The target is the PP5 protein from Symbiodinium.

Target sequence: MAEAERVRQQGNMAVKAGHWREAIEFYTQALGLVGMHTGCREHALILGNRCHCYMRLGRHGDARADAERAVEVDPTYTKGLYRLALCQKELSDLAGAWESATRAAALEPTNPEISVLQATIARLEG

Starting minibinder sequence: QLSPREELLVLVFEDIPDLDDTEPGRELDRVIDRFLREFGSLSEEEFRARRREFEDAWDEYLEYIEQ

Predicted structure:
């Protein structure tokens, strides 16, 4: 767990630098290190971080897979739900995007980024 | 076109990774949470103060994990 945290931190530094491919490599290594603890909050957060990196590279299918798994591991992970909604929107799954964004809004009702996303999805559906 | 406040909002919510459970990581989370709560009510001077707080907390986190 401590080794996985250190590798995850290396991913965080790569994200700050805009080195998305490097960040993915570090987060993937960290996921391997948490292997037998795959149902924990830390696992979900690493998946959410890797999802964001995939989004920045335009790899929306890979991003969605990570976000779906992250939310499955921790259904109260607001940013994971938000990222899942973004992935679903980019993949034209607007019904799924609405459901995911609405779940995120229920967890953080005052978050303006989630409200903006919901409005965007509603506009695209109508 | 995004205002400076909206640009910071996007950065803190979308671009900052979910951090580990370290003291600097928890402090950055607190700073971000405060900004999100206050987003619509900050004066220009208050916004500049909150941006400085975020920048300092982010730098402190990065310095901590580089050790």
């Amino acid at each position: 767990m401590a080794e996985a945290e250190r590798v995850r931190q290396q991913g965080n530094m790569a994200v700050k630098a805009g080195h998305w491919r490097e960040a993915i490599e570090f987060y993937t290594q960290a996921l391997g290190l948490v292997g037998m603890h795959t149902g924990c909050r830390e696992h979900a957060l690493i998946l959410g971080n890797r999802c964001h990196c995939y989004m920045r590279l335009g790899r929306h299918g890979d991003a969605r897979a990570d976000a779906e798994r992250a939310v499955e591991v921790d259904p109260t992970y607001t940013k994971g739900l938000y990222r899942l909604a973004l992935c679903q929107k980019e993949l034209s799954d607007l019904a799924g995007a609405w459901e995911s964004a609405t779940r995120a809004a229920a967890l953080e009702p005052t978050n303006p980024e989630i409200s903006v996303l919901q409005a965007t999805i509603a506009r695209l559906e109508g | 076109q995004l205002s400076p406040r909206e640009e910071l909002l996007v950065l803190v919510f979308e671009d900052i990774p979910d951090l580990d459970d370290t003291e600097p990581g928890r402090e950055l989370d607190r700073v971000i949470d405060r900004f999100l709560r206050e987003f619509g009510s900050l004066s220009e001077e208050e916004f500049r103060a909150r941006r400085r707080e975020f920048e300092d907390a982010w730098d402190e986190y990065l310095e901590y994990i580089e050790q």

All structures and binding effects here are computational predictions, not experimental measurements.

## Step 1: D18S+I65T

In the model, does editing the starting binder with D18S+I65T tighten or loosen the complex?

Prediction: It loosens it greatly. The binder's loop residue D18 forms salt bridges with target K79 and R83 and a hydrogen bond with Y77, while I65 in binder helix 3 rests against target Q9 and M13. The variant cannot be placed reliably. Losing the negative charge is a plausible cause, but the edits' effects cannot be separated.

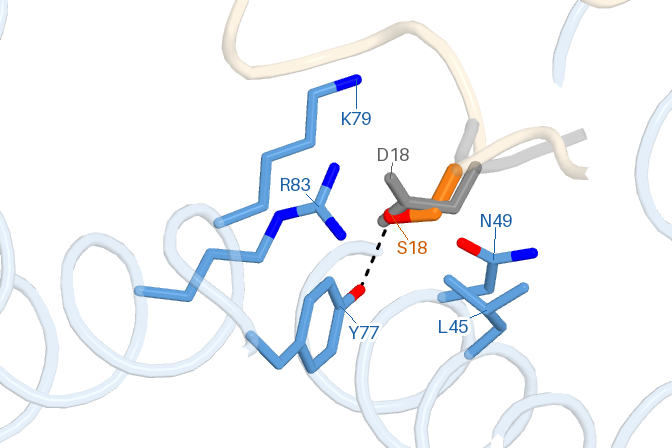
D18S with target L45, N49, Y77, K79 and R83, showing the old side chain in gray, the new in orange and target residues in blue. Each close-up shows one of several predicted models, with close polar atoms joined by dashes; the discussion ignores those that don't recur across predictions.

## Step 2: P17T

How is binding affected by P17T in the starting design?

Prediction: Very negatively. P17 in the binder's loop lies against target N12 and V15, and with threonine no dependable binding arrangement emerges. Proline's ring may supply both a snug fit and a restrained backbone.

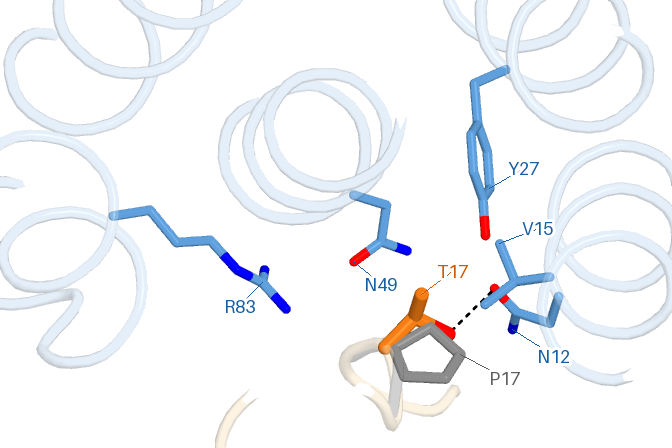
P17T with target N12, V15, Y27, N49 and R83.

## Step 3: F13Y+D20Q

Is the F13Y+D20Q variant expected to bind better than the starting design?

Prediction: No, worse. F13 in binder helix 1 nestles among target K79, Y82, N111, E113 and I114, and the binder's loop residue D20 hydrogen-bonds to target Q9. The new contacts are uncertain. Tyrosine's hydroxyl may be hard to accommodate, though D20Q could also be responsible.

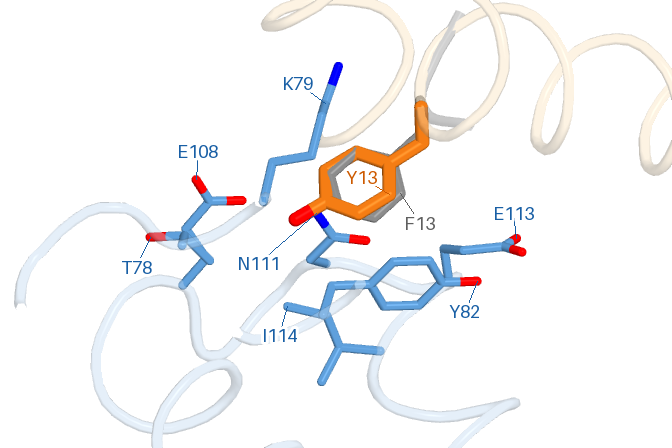
F13Y with target residues including K79, Y82, N111, E113 and I114.

## Step 4: F13Y+L62R

Is affinity lower or higher after F13Y+L62R?

Prediction: Much lower than at the start. L62 in binder helix 3 leans on target K16, so arginine could bring positive charges together. The variant has no reliable placement to confirm this. F13Y appears in both this setback and the previous one, but is not tested alone.

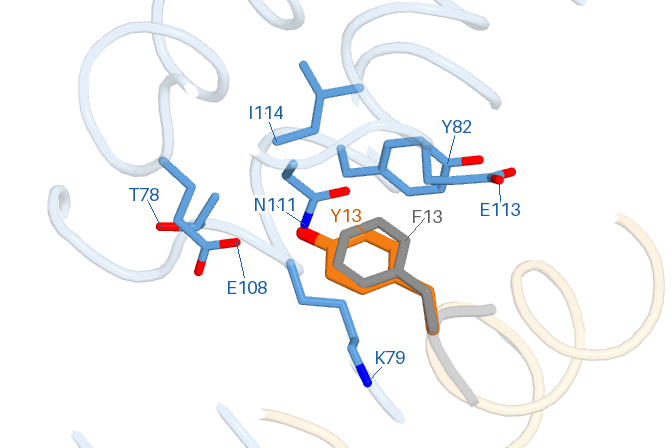
F13Y from the F13Y+L62R variant, with target residues including K79, Y82 and N111.

## Step 5: E14D

Does E14D tighten or loosen the modelled complex?

Prediction: It tightens it, giving the best design so far. E14 in binder helix 1 hydrogen-bonds to target Y82 but sits near the target's negative E113. The shorter aspartate still touches target Y82, keeps a backbone hydrogen bond to R83 and adds a salt bridge with it, without the close approach to E113. Better charge pairing may outweigh the lost hydrogen bonds to target Y82 and H52.

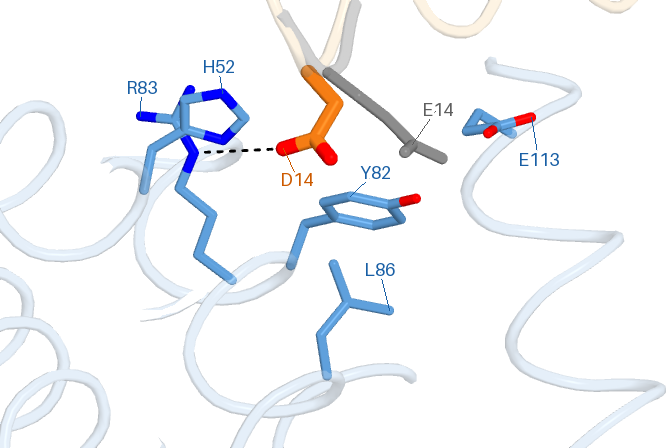
E14D with target H52, Y82, R83, L86 and E113.

## Step 6: I16M+W58S

How is binding affected by adding I16M+W58S?

Prediction: Positively, and both edits join E14D in the best design so far. The backbone at binder loop position 16 keeps its hydrogen bond to target K79 and gains one to R83. In helix 3, S58 only grazes target K16, where tryptophan rested. Binder F13 also loses contact with target I114, and binder D18 loses its packing and salt bridge with target K79. The new backbone bond may compensate, but neither edit can be credited alone.

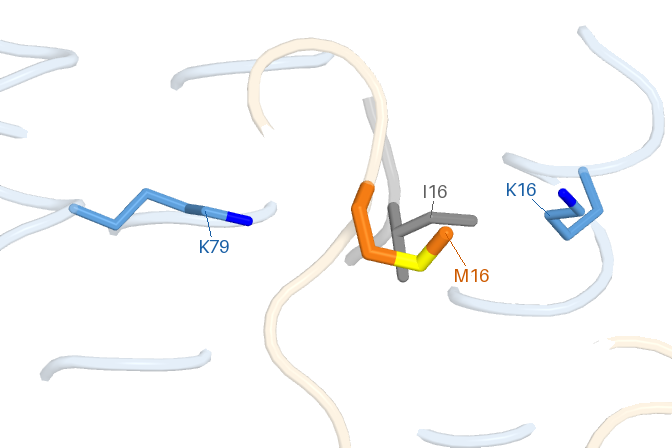
I16M with target K16 and K79.

## Step 7: Y64F

Is the Y64F variant a better binder than the best design so far?

Prediction: No, far worse. Either ring at this helix 3 position only brushes target Q9. Elsewhere, binder D20 loses contact with target E5, which also removes a like-charge pairing. These changes do not explain so large a drop.

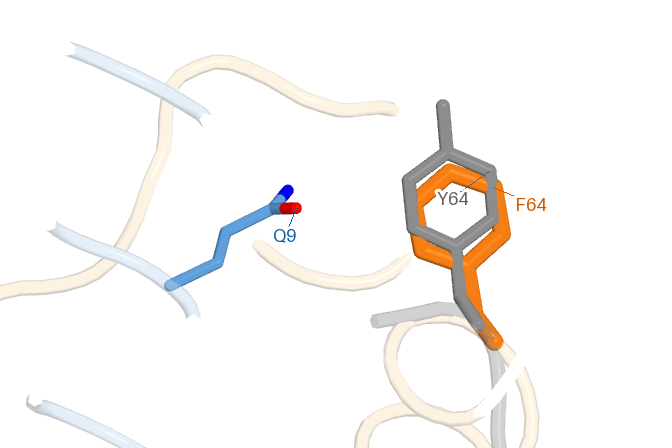
Y64F with target Q9.

## Step 8: L36H+Y61N

Is affinity lower or higher after L36H+Y61N?

Prediction: Much lower. L36 in binder helix 2 touches target P112, and Y61 in helix 3 hydrogen-bonds to target N12. The variant's position is uncertain. Histidine may suit the nonpolar proline poorly, asparagine may be too short to replace tyrosine, or both.

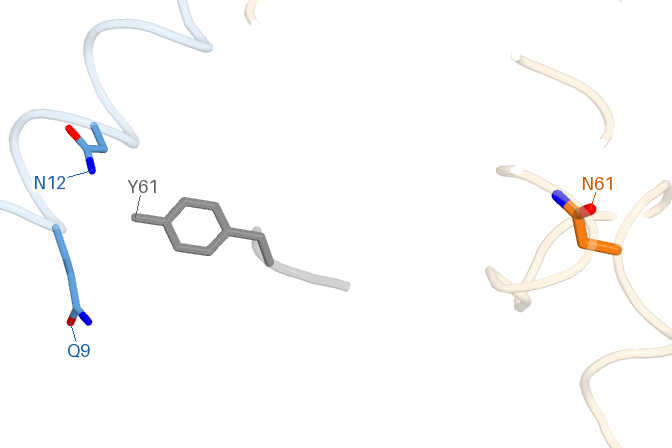
Y61N with target Q9 and N12, the variant superimposed on the earlier design's pose.

## Step 9: P17Q+L19Y

In the model, does P17Q+L19Y tighten or loosen the complex?

Prediction: It loosens it sharply. In the binder's loop, P17 meets target N12 and V15, and the backbone of L19 hydrogen-bonds to target R8. No trustworthy arrangement is found after the edits. As in step 2, losing proline may unsettle the loop, although the bulky tyrosine could contribute.

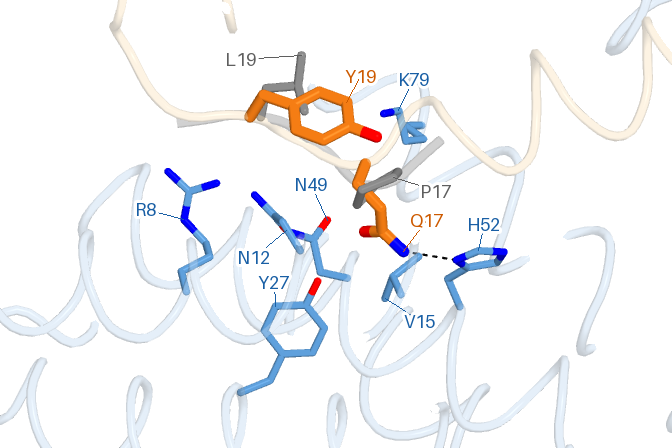
P17Q+L19Y with target residues including R8, N12 and V15.

## Step 10: L9N

What does L9N do to binding?

Prediction: It weakens it greatly. L9 in binder helix 1 lies against target P112 and E113, whereas the asparagine variant has no clear placement. A small polar amide probably covers this surface less well than leucine.

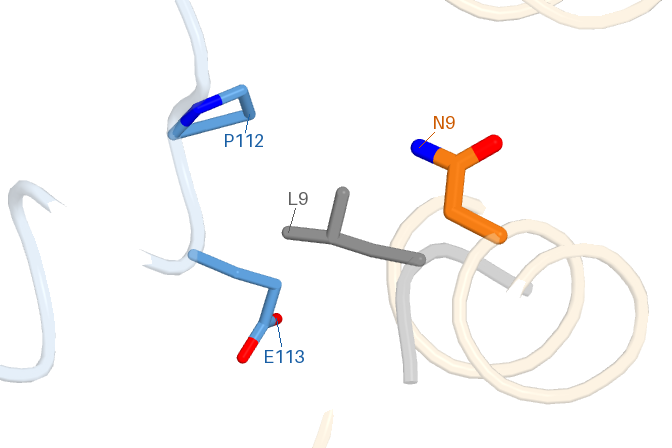
L9N with target P112 and E113, the variant superimposed on the earlier design's pose.

## Step 11: F13L

Is the F13L variant the better binder here?

Prediction: No, much worse. The binder's F13 ring contacts target K79, Y82, N111 and E113, and leucine's contacts cannot be assigned reliably. Since leucine is also hydrophobic, the site seems to need the ring's size and flat shape.

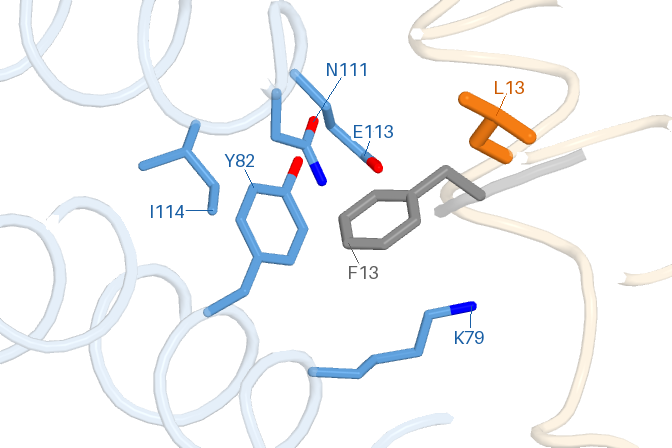
F13L with target K79, Y82, N111, E113 and I114.

## Step 12: L9I

Is affinity lower or higher after L9I?

Prediction: Far lower. Isoleucine matches the size and nonpolar character of the leucine facing target P112 and E113, yet the model finds no convincing fit. Polarity alone therefore cannot explain this position, and leucine's particular branching probably matters.

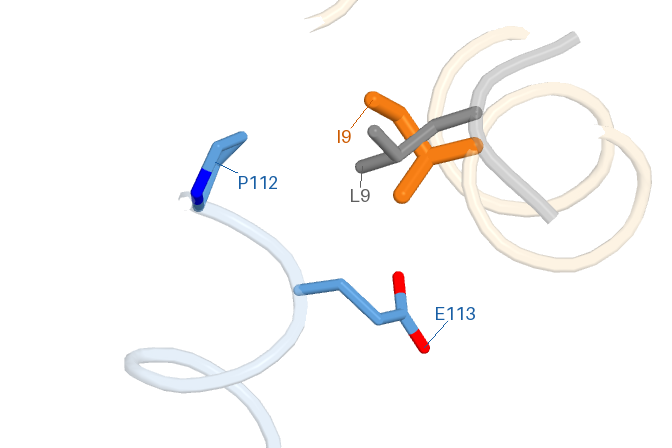
L9I with target P112 and E113.

## Step 13: D14E+D20V

Does D14E+D20V tighten or loosen the computed complex?

Prediction: It loosens it considerably. In the best design so far, D14 now hydrogen-bonds to target Y82 and lies near E113, without the salt bridge of step 5. Glutamate loses that hydrogen bond and stays near the like charge. Binder V20 still touches target E5 and Q9, shedding the repulsion from E5 but also the hydrogen bond to Q9. Binder D15, Y61 and E66 lose their respective interactions with target R56, N12 and M13, suggesting a wider shift that either edit could cause.

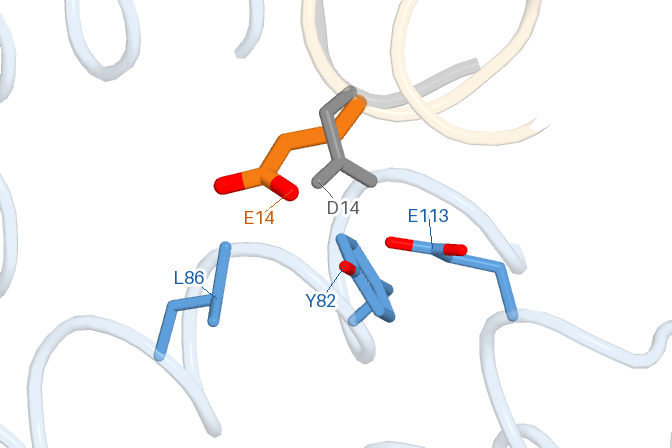
D14E with target Y82, L86 and E113.

## Step 14: L9V+D21E

How is binding affected by L9V+D21E?

Prediction: Very negatively. Binder V9 still meets target P112 and E113, and loop residue E21 gains a backbone hydrogen bond to target E5, which aspartate hardly reached. Binder F13 regains target I114, but binder D15 loses its salt bridge with target R56. That loss, or another departure from leucine's shape, may outweigh the gains.

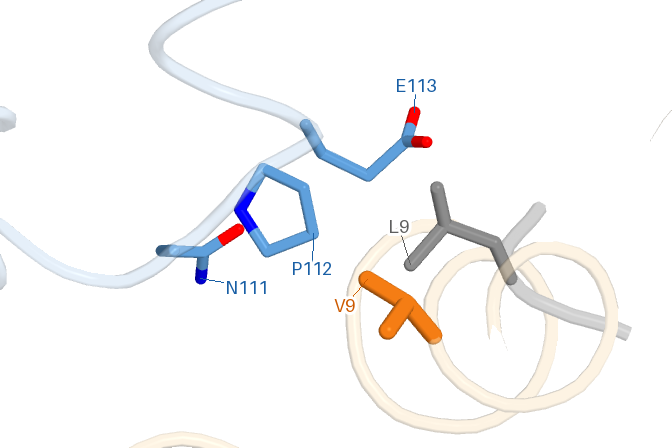
L9V with target N111, P112 and E113.

## Step 15: D15Y

Is the D15Y variant expected to be the better binder?

Prediction: No, far worse. The binder's loop residue D15 pairs with target R56, and a neutral tyrosine cannot make that salt bridge. The variant's geometry is uncertain, so lost charge and added bulk are both possible causes.

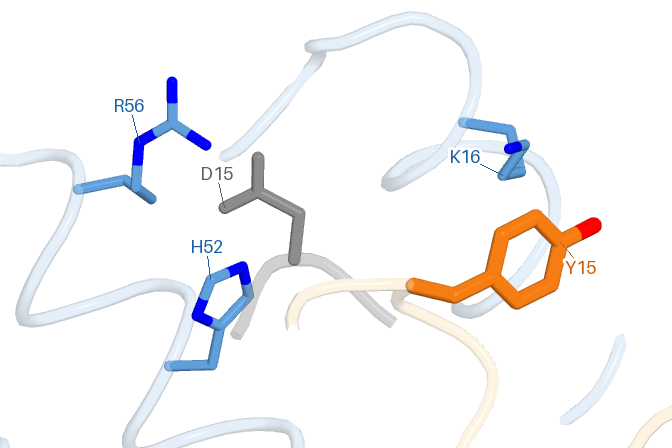
D15Y with target K16, H52 and R56, the variant superimposed on the earlier design's pose.

## Step 16: D18Q

Is affinity lower or higher after D18Q?

Prediction: Much lower. Binder D18 sits against target L45 and Y77, hydrogen-bonding to Y77 and forming a salt bridge with R83. Glutamine yields no dependable complex. Together with step 1, this suggests that a neutral polar group cannot replace the short carboxylate.

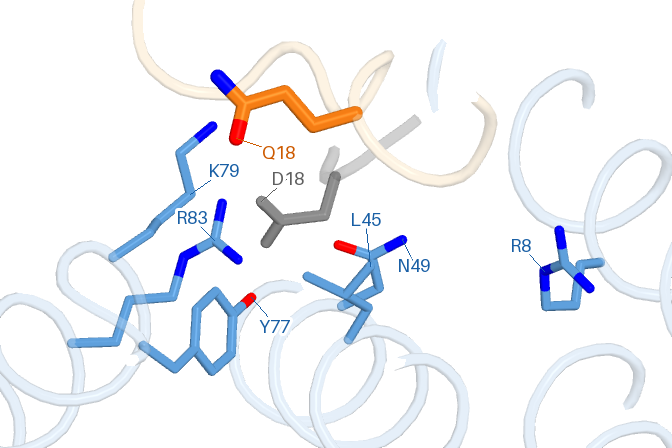
D18Q with target R8, L45, N49, Y77, K79 and R83.

## Step 17: L62Y

In the model, does L62Y tighten or loosen the complex?

Prediction: It tightens it greatly, and L62Y joins the best design so far. Like leucine, tyrosine rests against target K16. Its broad ring may suit lysine's hydrocarbon chain and positive tip, whereas the arginine of step 4 would repel that charge. This is an inference, since the contact partner is unchanged.

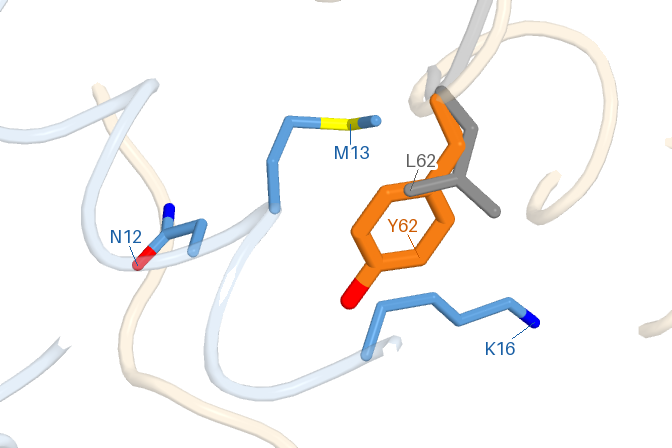
L62Y with target N12, M13 and K16.

## Step 18: D15N+L19W

How does binding respond to D15N+L19W?

Prediction: It weakens sharply. Binder N15 loses the salt bridge and only skims target H52 and R56. Binder W19 loses the backbone hydrogen bond to target R8 and scarcely reaches R8 or L45. These losses apparently outweigh a backbone hydrogen bond regained between binder D14 and target R83, and a restored salt bridge between binder D18 and target K79.

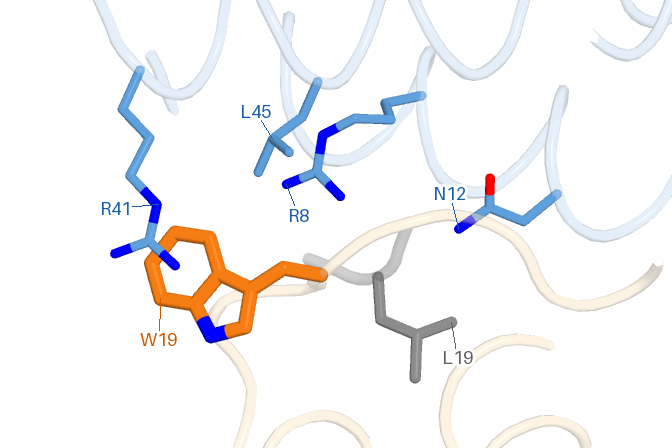
L19W with target R8, N12, R41 and L45.

## Step 19: L36F

Is the L36F variant a better binder than the best design so far?

Prediction: No, much worse. Binder L36 now only brushes target T110, N111 and P112, and phenylalanine likewise grazes N111 and P112. Binder F13 and Y62 gain contact with target I114 and M13, respectively, while binder D14 loses both its hydrogen bond to target Y82 and its proximity to E113. These mixed changes leave the size of the drop unexplained.

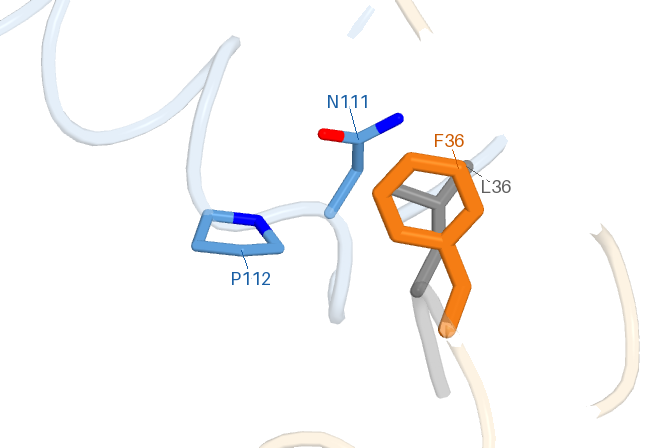
L36F with target N111 and P112.

## The resulting design

The best design overall comes from step 17 and carries E14D+I16M+W58S+L62Y. It is predicted to bind far better than the start, with a confidently modelled interface.

Final sequence: QLSPREELLVLVFDDMPDLDDTEPGRELDRVIDRFLREFGSLSEEEFRARRREFEDASDEYYEYIEQ

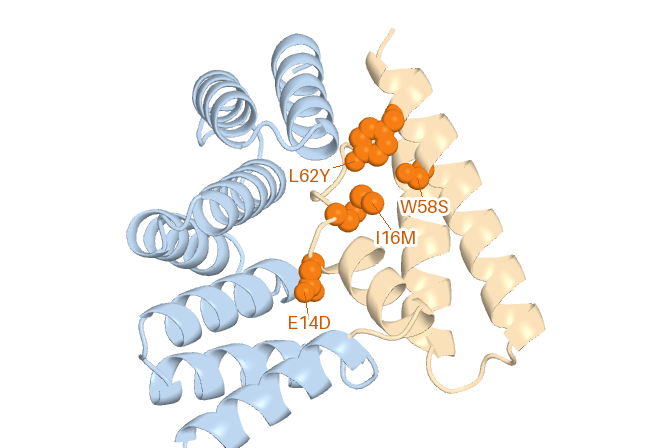
The final complex, with the target pale blue, the binder pale orange and side chains that differ from the start as orange spheres.

## What this target wants

The predictions favor an acidic binder loop facing the target's basic residues: D15 for target R56, and D18 for target R83 and Y77. They also favor proline at binder position 17 and aspartate over glutamate at 14. M16 bonds through its backbone to target K79 and R83, though its benefit is seen only together with binder S58.

On either side, shape appears important. Helix 1 does best with leucine at 9 against target P112 and E113, and phenylalanine at 13 beside target K79 and Y82. Helix 3 benefits from tyrosine at 62 against target K16, and retains Y61 for target N12 and I65 for target Q9 and M13.

The predictions argue against neutralizing binder D15 or D18, replacing P17, or assuming that similar side chains are interchangeable, as L9I and F13L show. Large aromatics at 19, replacements for D20 and arginine at 62 are suspect, though tested only in pairs. Even binder L36 and Y64, which hardly meet the target, are better kept than changed to phenylalanine.